The nanobody covered a patch of a bacterial DUF427 domain-containing protein where short strands met neighbouring loops, presenting exposed arginines among aromatic and small aliphatic side chains. Structures and outcomes alike were computed rather than measured, with each effect inferred by comparing how favourably the modelled interfaces were rated.

Target sequence: MESVWDYPRPPRVEPVRKRVTIVHAGQTIVDSDRCLRVLETSHPPVYYVPRDDIAEGVLEPGEGRSYCEFKGVAGYWDLVVGGTRVPQAGWSYERPVPAYAEIEGFVAFYPSRVDECRVGGERVVPQEGDFYGGWITPEITGPFKGGPGTRGW

Starting nanobody: QVQLQESGGGLVQAGGSLRLSCAASGSISNIYLMGWYRQAPGKQRELVAHSFGASYIDYADSVKGRFTISRDNAKNTVYLQMNSLKPEDTAVYYCNALVMVRPGFGKDYWGQGTQVTVSS

This is the structural model for those sequences.
Amino acid sequence: MESVWDYPRPPRVEPVRKRVTIVHAGQTIVDSDRCLRVLETSHPPVYYVPRDDIAEGVLEPGEGRSYCEFKGVAGYWDLVVGGTRVPQAGWSYERPVPAYAEIEGFVAFYPSRVDECRVGGERVVPQEGDFYGGWITPEITGPFKGGPGTRGW
Amino acid sequence: QVQLQESGGGLVQAGGSLRLSCAASGSISNIYLMGWYRQAPGKQRELVAHSFGASYIDYADSVKGRFTISRDNAKNTVYLQMNSLKPEDTAVYYCNALVMVRPGFGKDYWGQGTQVTVSS
Repeated sequence: MESVWDYPRPPRVEPVRKRVTIVHAGQTIVDSDRCLRVLETSHPPVYYVPRDDIAEGVLEPGEGRSYCEFKGVAGYWDLVVGGTRVPQAGWSYERPVPAYAEIEGFVAFYPSRVDECRVGGERVVPQEGDFYGGWITPEITGPFKGGPGTRGW
Repeated sequence: QVQLQESGGGLVQAGGSLRLSCAASGSISNIYLMGWYRQAPGKQRELVAHSFGASYIDYADSVKGRFTISRDNAKNTVYLQMNSLKPEDTAVYYCNALVMVRPGFGKDYWGQGTQVTVSS
């Protein structure tokens, strides 16, 4: 069992030893055993997928950018599968700050914006909140930031 | 709305120096990043330098060691000191600001650009 309250701040990056899959619109868009995950206090892990393990042609640049005080500036990706478009389905840091160079170019996906995510066969429950992208699996314990009354956590 | 005003461009001989300025005005309280991009004829706009967070600065490889970005937070102004200029630095230079318009989402604002021409 992993408590998110034992995770560090600033966040830690570590390799994922389990197979990660993402399915959307009937298509497996990610099947990877080379993901990284980012661990930060109060958040479920965020999984980062190497570009080579993402299906060709499903990502298009999305609008806007976001800012993380620890990792730098992220750009967004739209997911385009089977004639459907999901705006801002994921993000990446193309020029992360040096401490987070390991995740350069990796793409993280919002589990709430795709049909299904799995880690080691376990189905992911999305973290609550409009812009949080944490992946909740059974071994991860909260309470989690993103729900009512959790601003400032 | 954020307005960005560049100044300091011009014509300079190779090996020379220029200092660009960009002042931000308007709804500036949520600016998280300011920086410089450039676009040469027939090329895509490219990052030159940007400054974000407490003190993080990122430079394009082609300008490292020659260009220095700095900020005056009291004036909401960013500067680009350009030394040892080369003809390939010739471009329109654009100021950029990233403004957080809602949690986790930023929108880019751009200046109108200032021409820098480096003659051989």

Residues were numbered sequentially along each chain, without an antibody numbering scheme. Every mutation was made in the binder, and each mutant was compared with its parent, the best design up to that point.

In Y59L+D108V, the mutations replaced Tyr59 of CDR2, which made a backbone hydrogen bond with the target's Arg95, and Asp108 of CDR3, which formed a salt bridge with the target's Arg65. The pair was predicted to impair binding severely, and no reliable complex emerged. Leucine can still make backbone bonds, whereas valine cannot pair with a positive charge, so the loss of the aspartate was the more plausible cause.

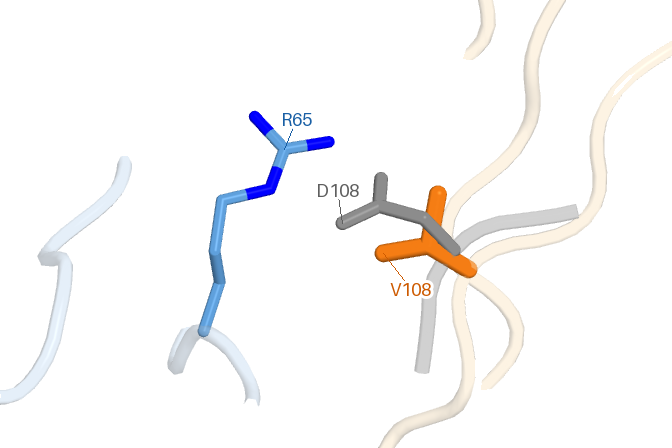
D108V beside the target's Arg65, with the mutant laid onto the parent's pose, the old side chain gray, the new one orange and target residues blue. The close-ups each come from a single predicted structure, whose polar contacts are dashed; the text counts only contacts that most of the models share.

V99I+G104R altered two CDR3 residues: Val99, which had no persistent contact, and Gly104, whose backbone bonded to the target's Tyr76. This mutant was predicted to improve binding and became the parent. Ile99 stayed clear of the target, while Arg104 kept the backbone bond, lay against the target's Phe131 and Tyr132, and hydrogen-bonded to the Phe131 backbone. The long side chain probably reached aromatic surface unavailable to glycine.

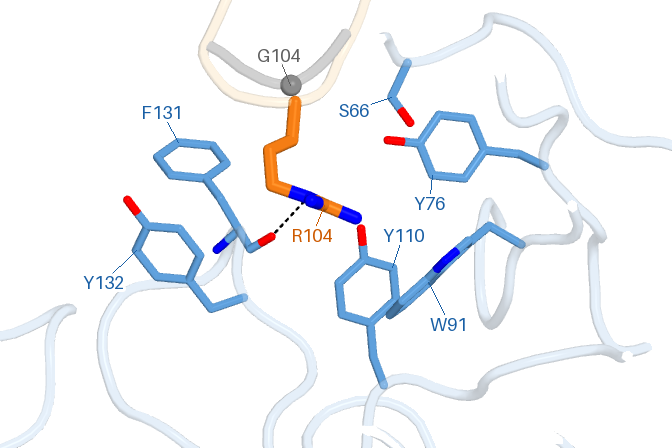
G104R with the target's Tyr76, Phe131 and Tyr132.

F52I+N96F exchanged CDR2's Phe52, which rested on the target's Tyr67, Gly72 and Val97, and CDR3's Asn96, a hydrogen-bond partner of the target's Arg65. The predicted effect was very harmful, leaving the nanobody without a credible placement. Isoleucine lacks the broad face of a ring, and phenylalanine puts bulk where a polar amide had been; either change might have been responsible.

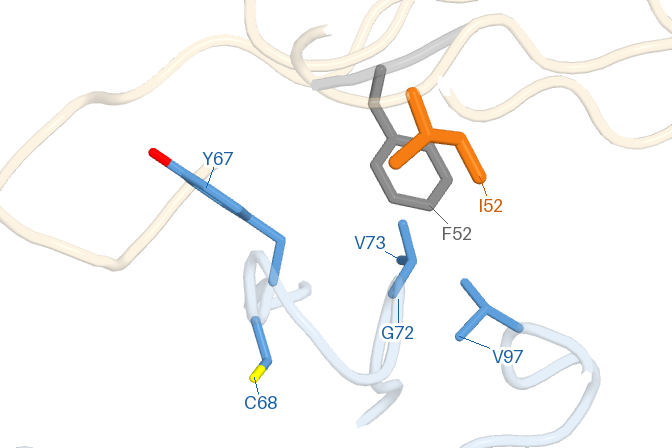
F52I among the target's Tyr67, Gly72 and Val97.

R104K+F105S changed Arg104 together with its neighbour Phe105, whose ring touched the target's Glu63, Gly64, Tyr76 and Gln88. Binding was predicted to be impaired. Lys104 retained the aromatic packing but lost the bond to the target's Phe131, and Ser105 only grazed the target's Arg65 and Ser66. Serine was probably too small to cover the surface the ring had occupied.

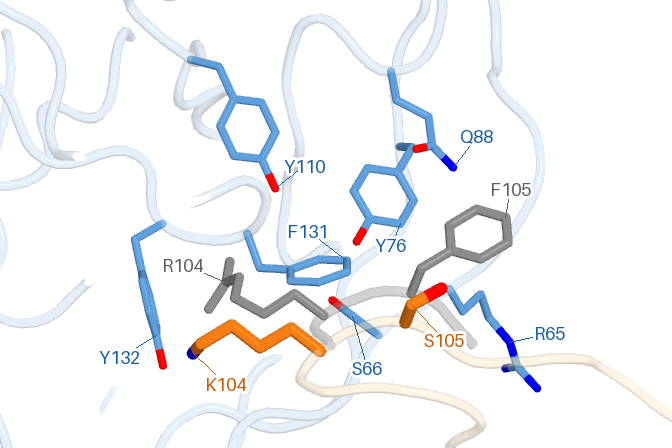
R104K+F105S near the target's Tyr76, Gln88, Phe131 and Tyr132.

F52L+G53S put leucine in place of the Phe52 ring and added a side chain to Gly53, whose backbone bonded to the target's Tyr67. The combination was predicted to be harmful. Leu52 still met that tyrosine but no longer reached the target's Gly72 or Val97, Ser53 made no lasting contact, and the binder's Tyr56 parted from the target's Pro98. CDR2 apparently fitted less closely.

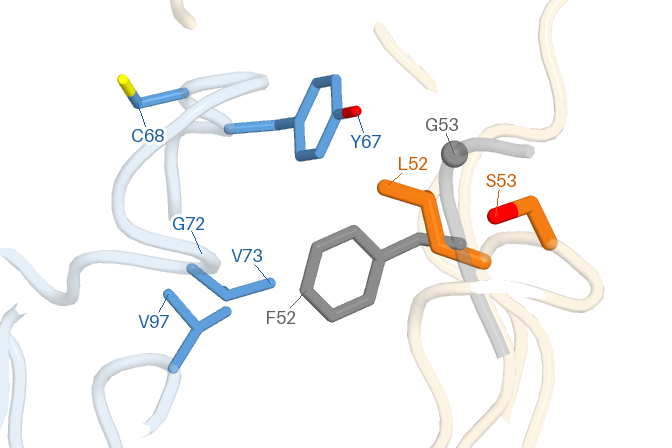
F52L+G53S beside the target's Tyr67, Gly72 and Val97.

D58E+F105I lengthened Asp58, the CDR2 residue salt-bridged to the target's Arg95, and removed the Phe105 ring from the patch around the target's Tyr76. These mutations were predicted to impair binding. Glu58 preserved the salt bridge, but Ile105 exchanged the ring's partners for the target's Phe131. The binder's Gly53 and Tyr59 lost their backbone bonds while Arg104 gained one, suggesting a shift that neither mutation could be blamed for alone.

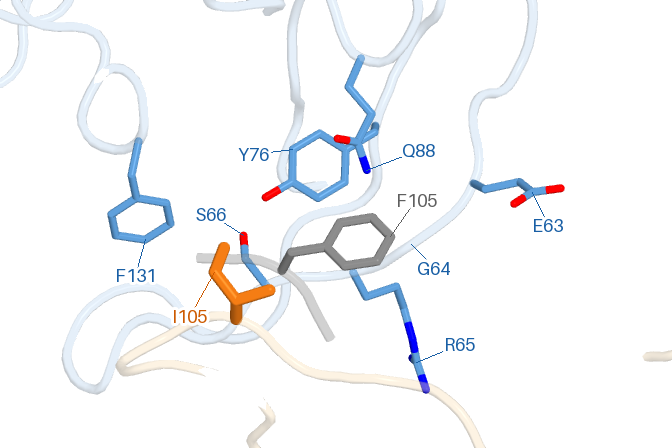
F105I with the target's Gly64, Tyr76, Gln88 and Phe131.

In L33Q+N96T, CDR1's Leu33 had lightly brushed the target's Arg65 and Val73, and Asn96 had bonded to the same arginine. The mutant was predicted to impair binding greatly and could not be positioned with confidence. Threonine, though polar, may have been too short to replace the amide. Both Asn96 substitutions had this result, although each came with another mutation.

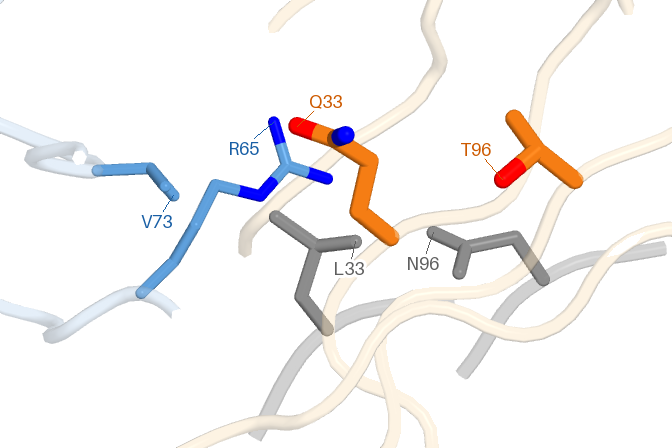
L33Q+N96T near the target's Arg65 and Val73.

N30R+M100A involved peripheral residues: Asn30 in CDR1 had no regular partner, and Met100 in CDR3 just skimmed the target's Ser66 and Tyr67. The pair was predicted to be helpful and was carried forward. Neither new residue held a contact, but CDR3 rearranged. Arg104 gave up the target's Tyr76 and Tyr132 and formed a main-chain bond with its Tyr67, while Phe105 gained the target's Arg65. Trimming the methionine may have let the loop settle, although the contacts did not establish this.

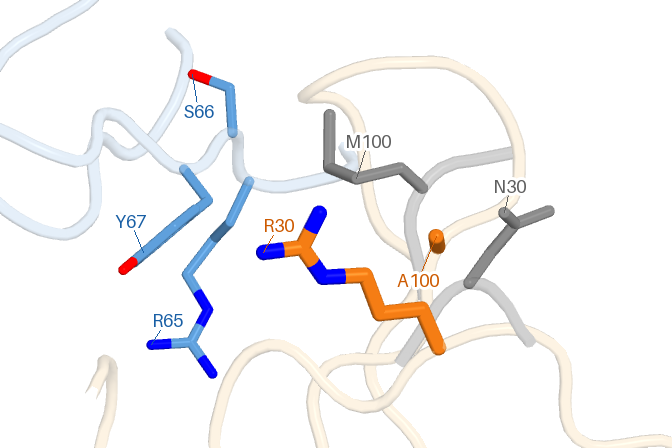
N30R+M100A with the target's Arg65, Ser66 and Tyr67.

R104H+F105I replaced Arg104, now bonded through its backbone to the target's Tyr67, and Phe105, now lying on the target's Gly64, Arg65, Tyr76 and Gln88. The change was predicted to be harmless but brought no gain, so the parent was kept. His104 preserved the main-chain bond and added another hydrogen bond to the Tyr67 backbone, and both new residues packed against the target's Phe131. These gains may have offset the loss of the phenyl ring.

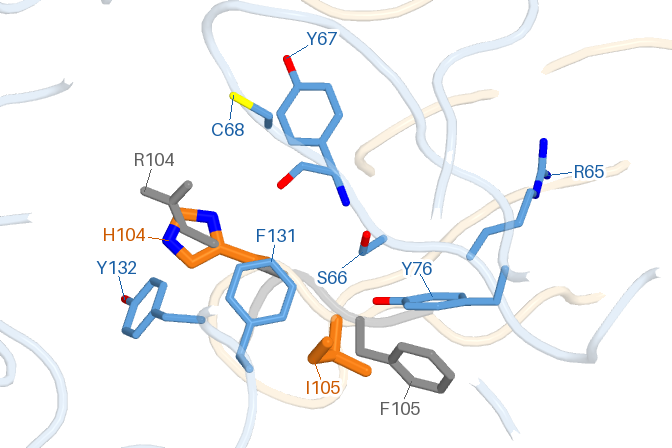
R104H+F105I with the target's Tyr67, Tyr76 and Phe131.

R104I+F105S started from the same two residues and contacts. Here the prediction was for impaired binding. Ile104 kept the main-chain bond and touched the target's Phe131, but Ser105 made only glancing contacts, and the binder's Tyr56 left the target's Pro98. As with the earlier serine mutant, too little hydrophobic bulk at position 105 was a likely explanation.

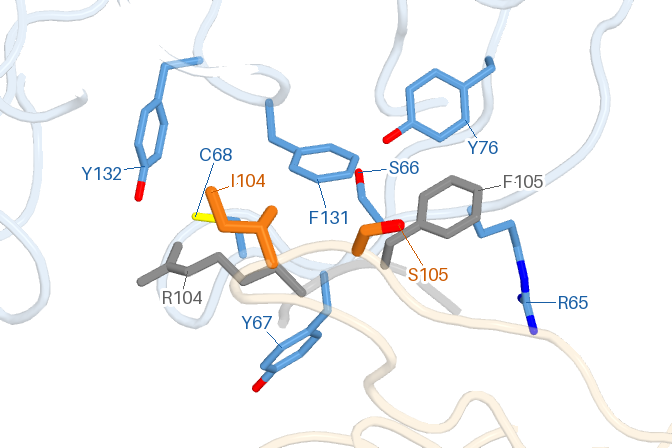
R104I+F105S near the target's Arg65, Tyr67 and Phe131.

F52L+L98K removed the ring spanning the target's Tyr67, Gly72 and Val97, along with CDR3's Leu98, which leaned on the target's Arg65. It was predicted to be highly harmful, and no convincing binding mode remained. Since Leu52 had allowed a complex in an earlier parent, suspicion fell on the lysine, which would set a positive charge beside the arginine.

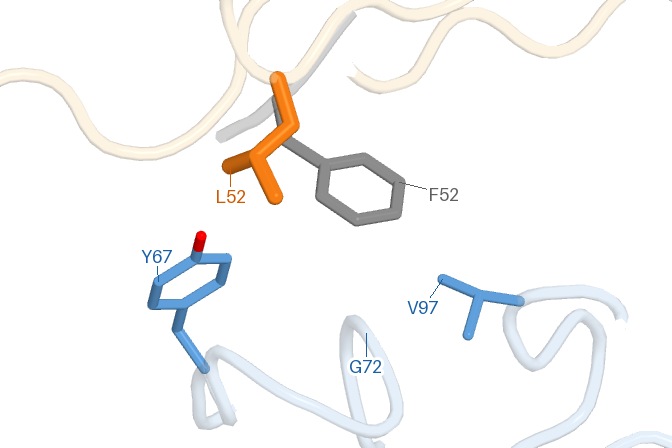
F52L, laid onto the parent's pose, with the target's Tyr67, Gly72 and Val97.

D58Y+R104K substituted the aspartate paired with the target's Arg95 and the arginine whose backbone held the target's Tyr67. Predicted binding was essentially unchanged, and the parent stood. Tyr58 packed against Arg95 in place of the salt bridge, and the binder's Tyr59 lost its bond there. Lys104 kept its main-chain bond and touched the target's Phe131. New packing seemingly compensated, so this salt bridge appeared replaceable.

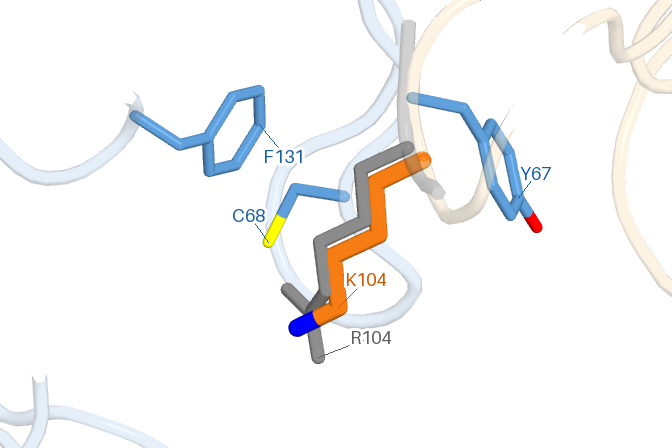
R104K beside the target's Tyr67 and Phe131.

R104M+D108Y changed that same arginine and the aspartate paired with the target's Arg65. A large impairment of binding was predicted, with no dependable model of the complex. Position 104 had accepted varied side chains, so the missing charge at 108 was the likelier cause, as in the Val108 mutant.

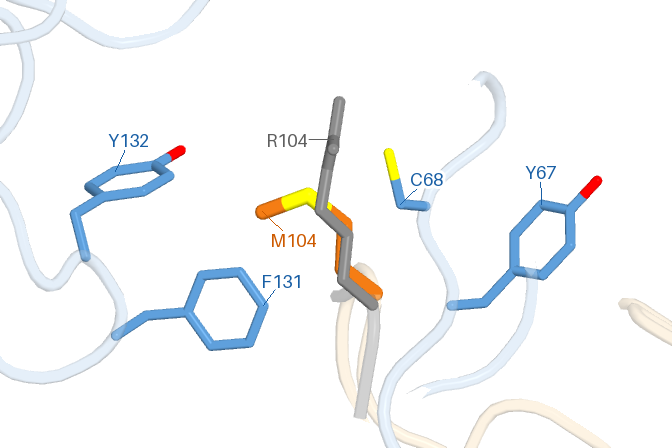
R104M with the target's Tyr67, Phe131 and Tyr132.

G53Y+G106D enlarged two glycines: Gly53, by now only faintly touching the target's Tyr67, and CDR3's Gly106, which shared a main-chain bond with the target's Arg65. The mutations were predicted to be very harmful, and the position of the nanobody became uncertain. Glycine permits close approach and unusual backbone angles, so either side chain could have clashed or distorted its loop.

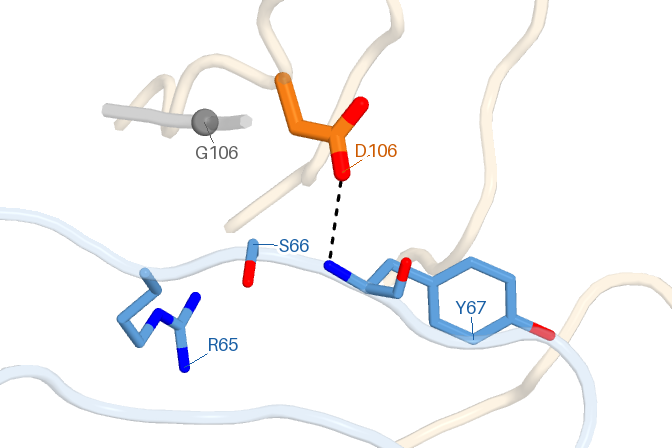
G106D near the target's Arg65, Ser66 and Tyr67.

I57T+R104H combined a change at CDR2's Ile57, which had no sustained contact, with another replacement of the arginine bonded to the target's Tyr67. This pair was predicted to improve binding and became the new parent. Thr57 remained off the interface, while His104 kept the main-chain bond and packed on the target's Phe131. A compact ring may have suited that aromatic neighbour, but other residues had made the same contacts, and a contribution from the threonine could not be excluded.

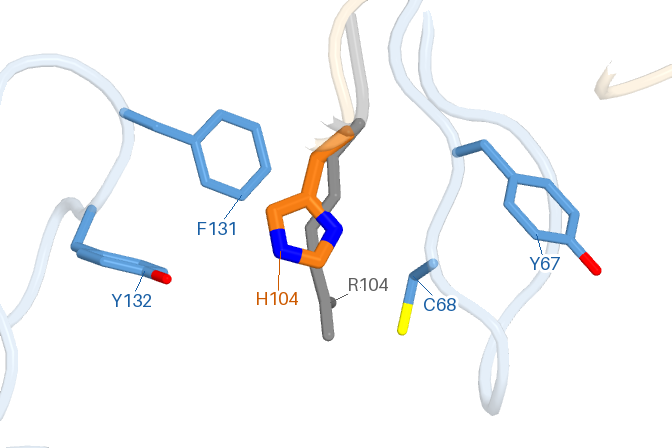
R104H beside the target's Tyr67 and Phe131.

F52Y+H104M added a hydroxyl to Phe52, then touching the target's Tyr67, Gly72, Val73 and Val97, and replaced the histidine lying on the target's Phe131. The mutant was predicted to be harmful. Tyr52 gained a hydrogen bond to the backbone of the target's Arg95 but lost Val73, and the binder's Phe105 left the target's Gly64. Met104 reproduced the histidine's contacts, showing that it could be accommodated. The extra bond may not have repaid the cost of burying a hydroxyl, though the contacts left the cause unclear.

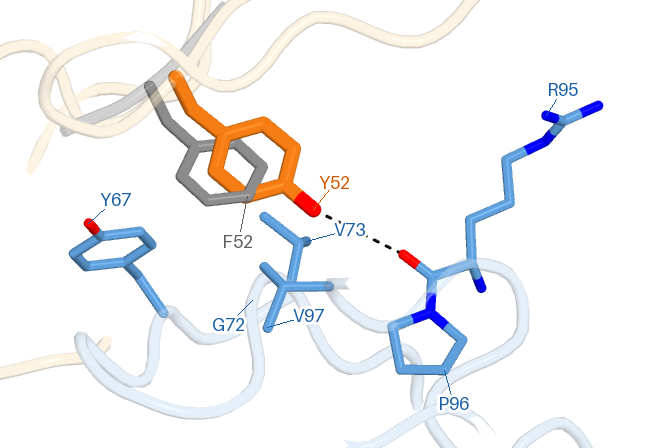
F52Y with the target's Tyr67, Val73, Arg95 and Val97.

The best design overall carried N30R+I57T+V99I+M100A+G104H. It had a confidently modelled interface and was predicted to bind far better than the starting nanobody.

Final nanobody: QVQLQESGGGLVQAGGSLRLSCAASGSISRIYLMGWYRQAPGKQRELVAHSFGASYTDYADSVKGRFTISRDNAKNTVYLQMNSLKPEDTAVYYCNALIAVRPHFGKDYWGQGTQVTVSS

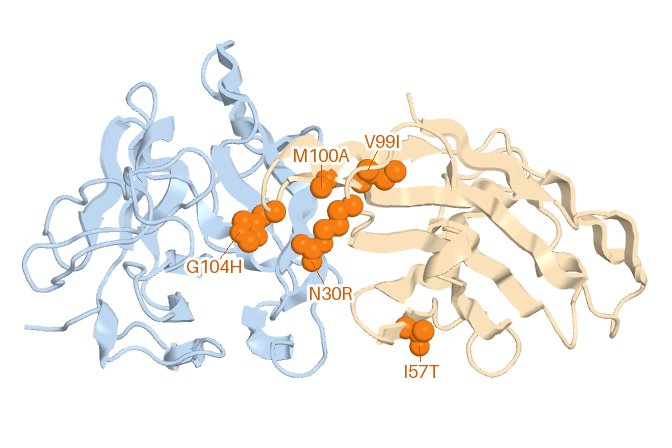
The whole final complex, with the target pale blue, the binder pale orange and side chains differing from the start as orange spheres.

Taken together, the predictions favoured a binder that surrounded the target's Arg65 with an acidic Asp108, a hydrogen-bonding Asn96, a nonpolar Leu98 and the backbone of Gly106. They also favoured phenylalanine at 52, over the target's Tyr67, Gly72, Val73 and Val97, and a bulky hydrophobe at 105, preferably phenylalanine near the target's Tyr76 and Gln88. Position 104 was more permissive: its backbone held the target's Tyr67 while its side chain, histidine in the best design, reached Phe131. Opposite the target's Arg95, position 58 accepted either aspartate or tyrosine.

Changes to avoid were removing the acid at 108 or the amide at 96, placing a positive charge at 98, replacing Phe52, shrinking 105 to serine, and enlarging the glycines at 53 and 106. Because every mutant carried a pair of mutations, these preferences remained inferences about the individual positions.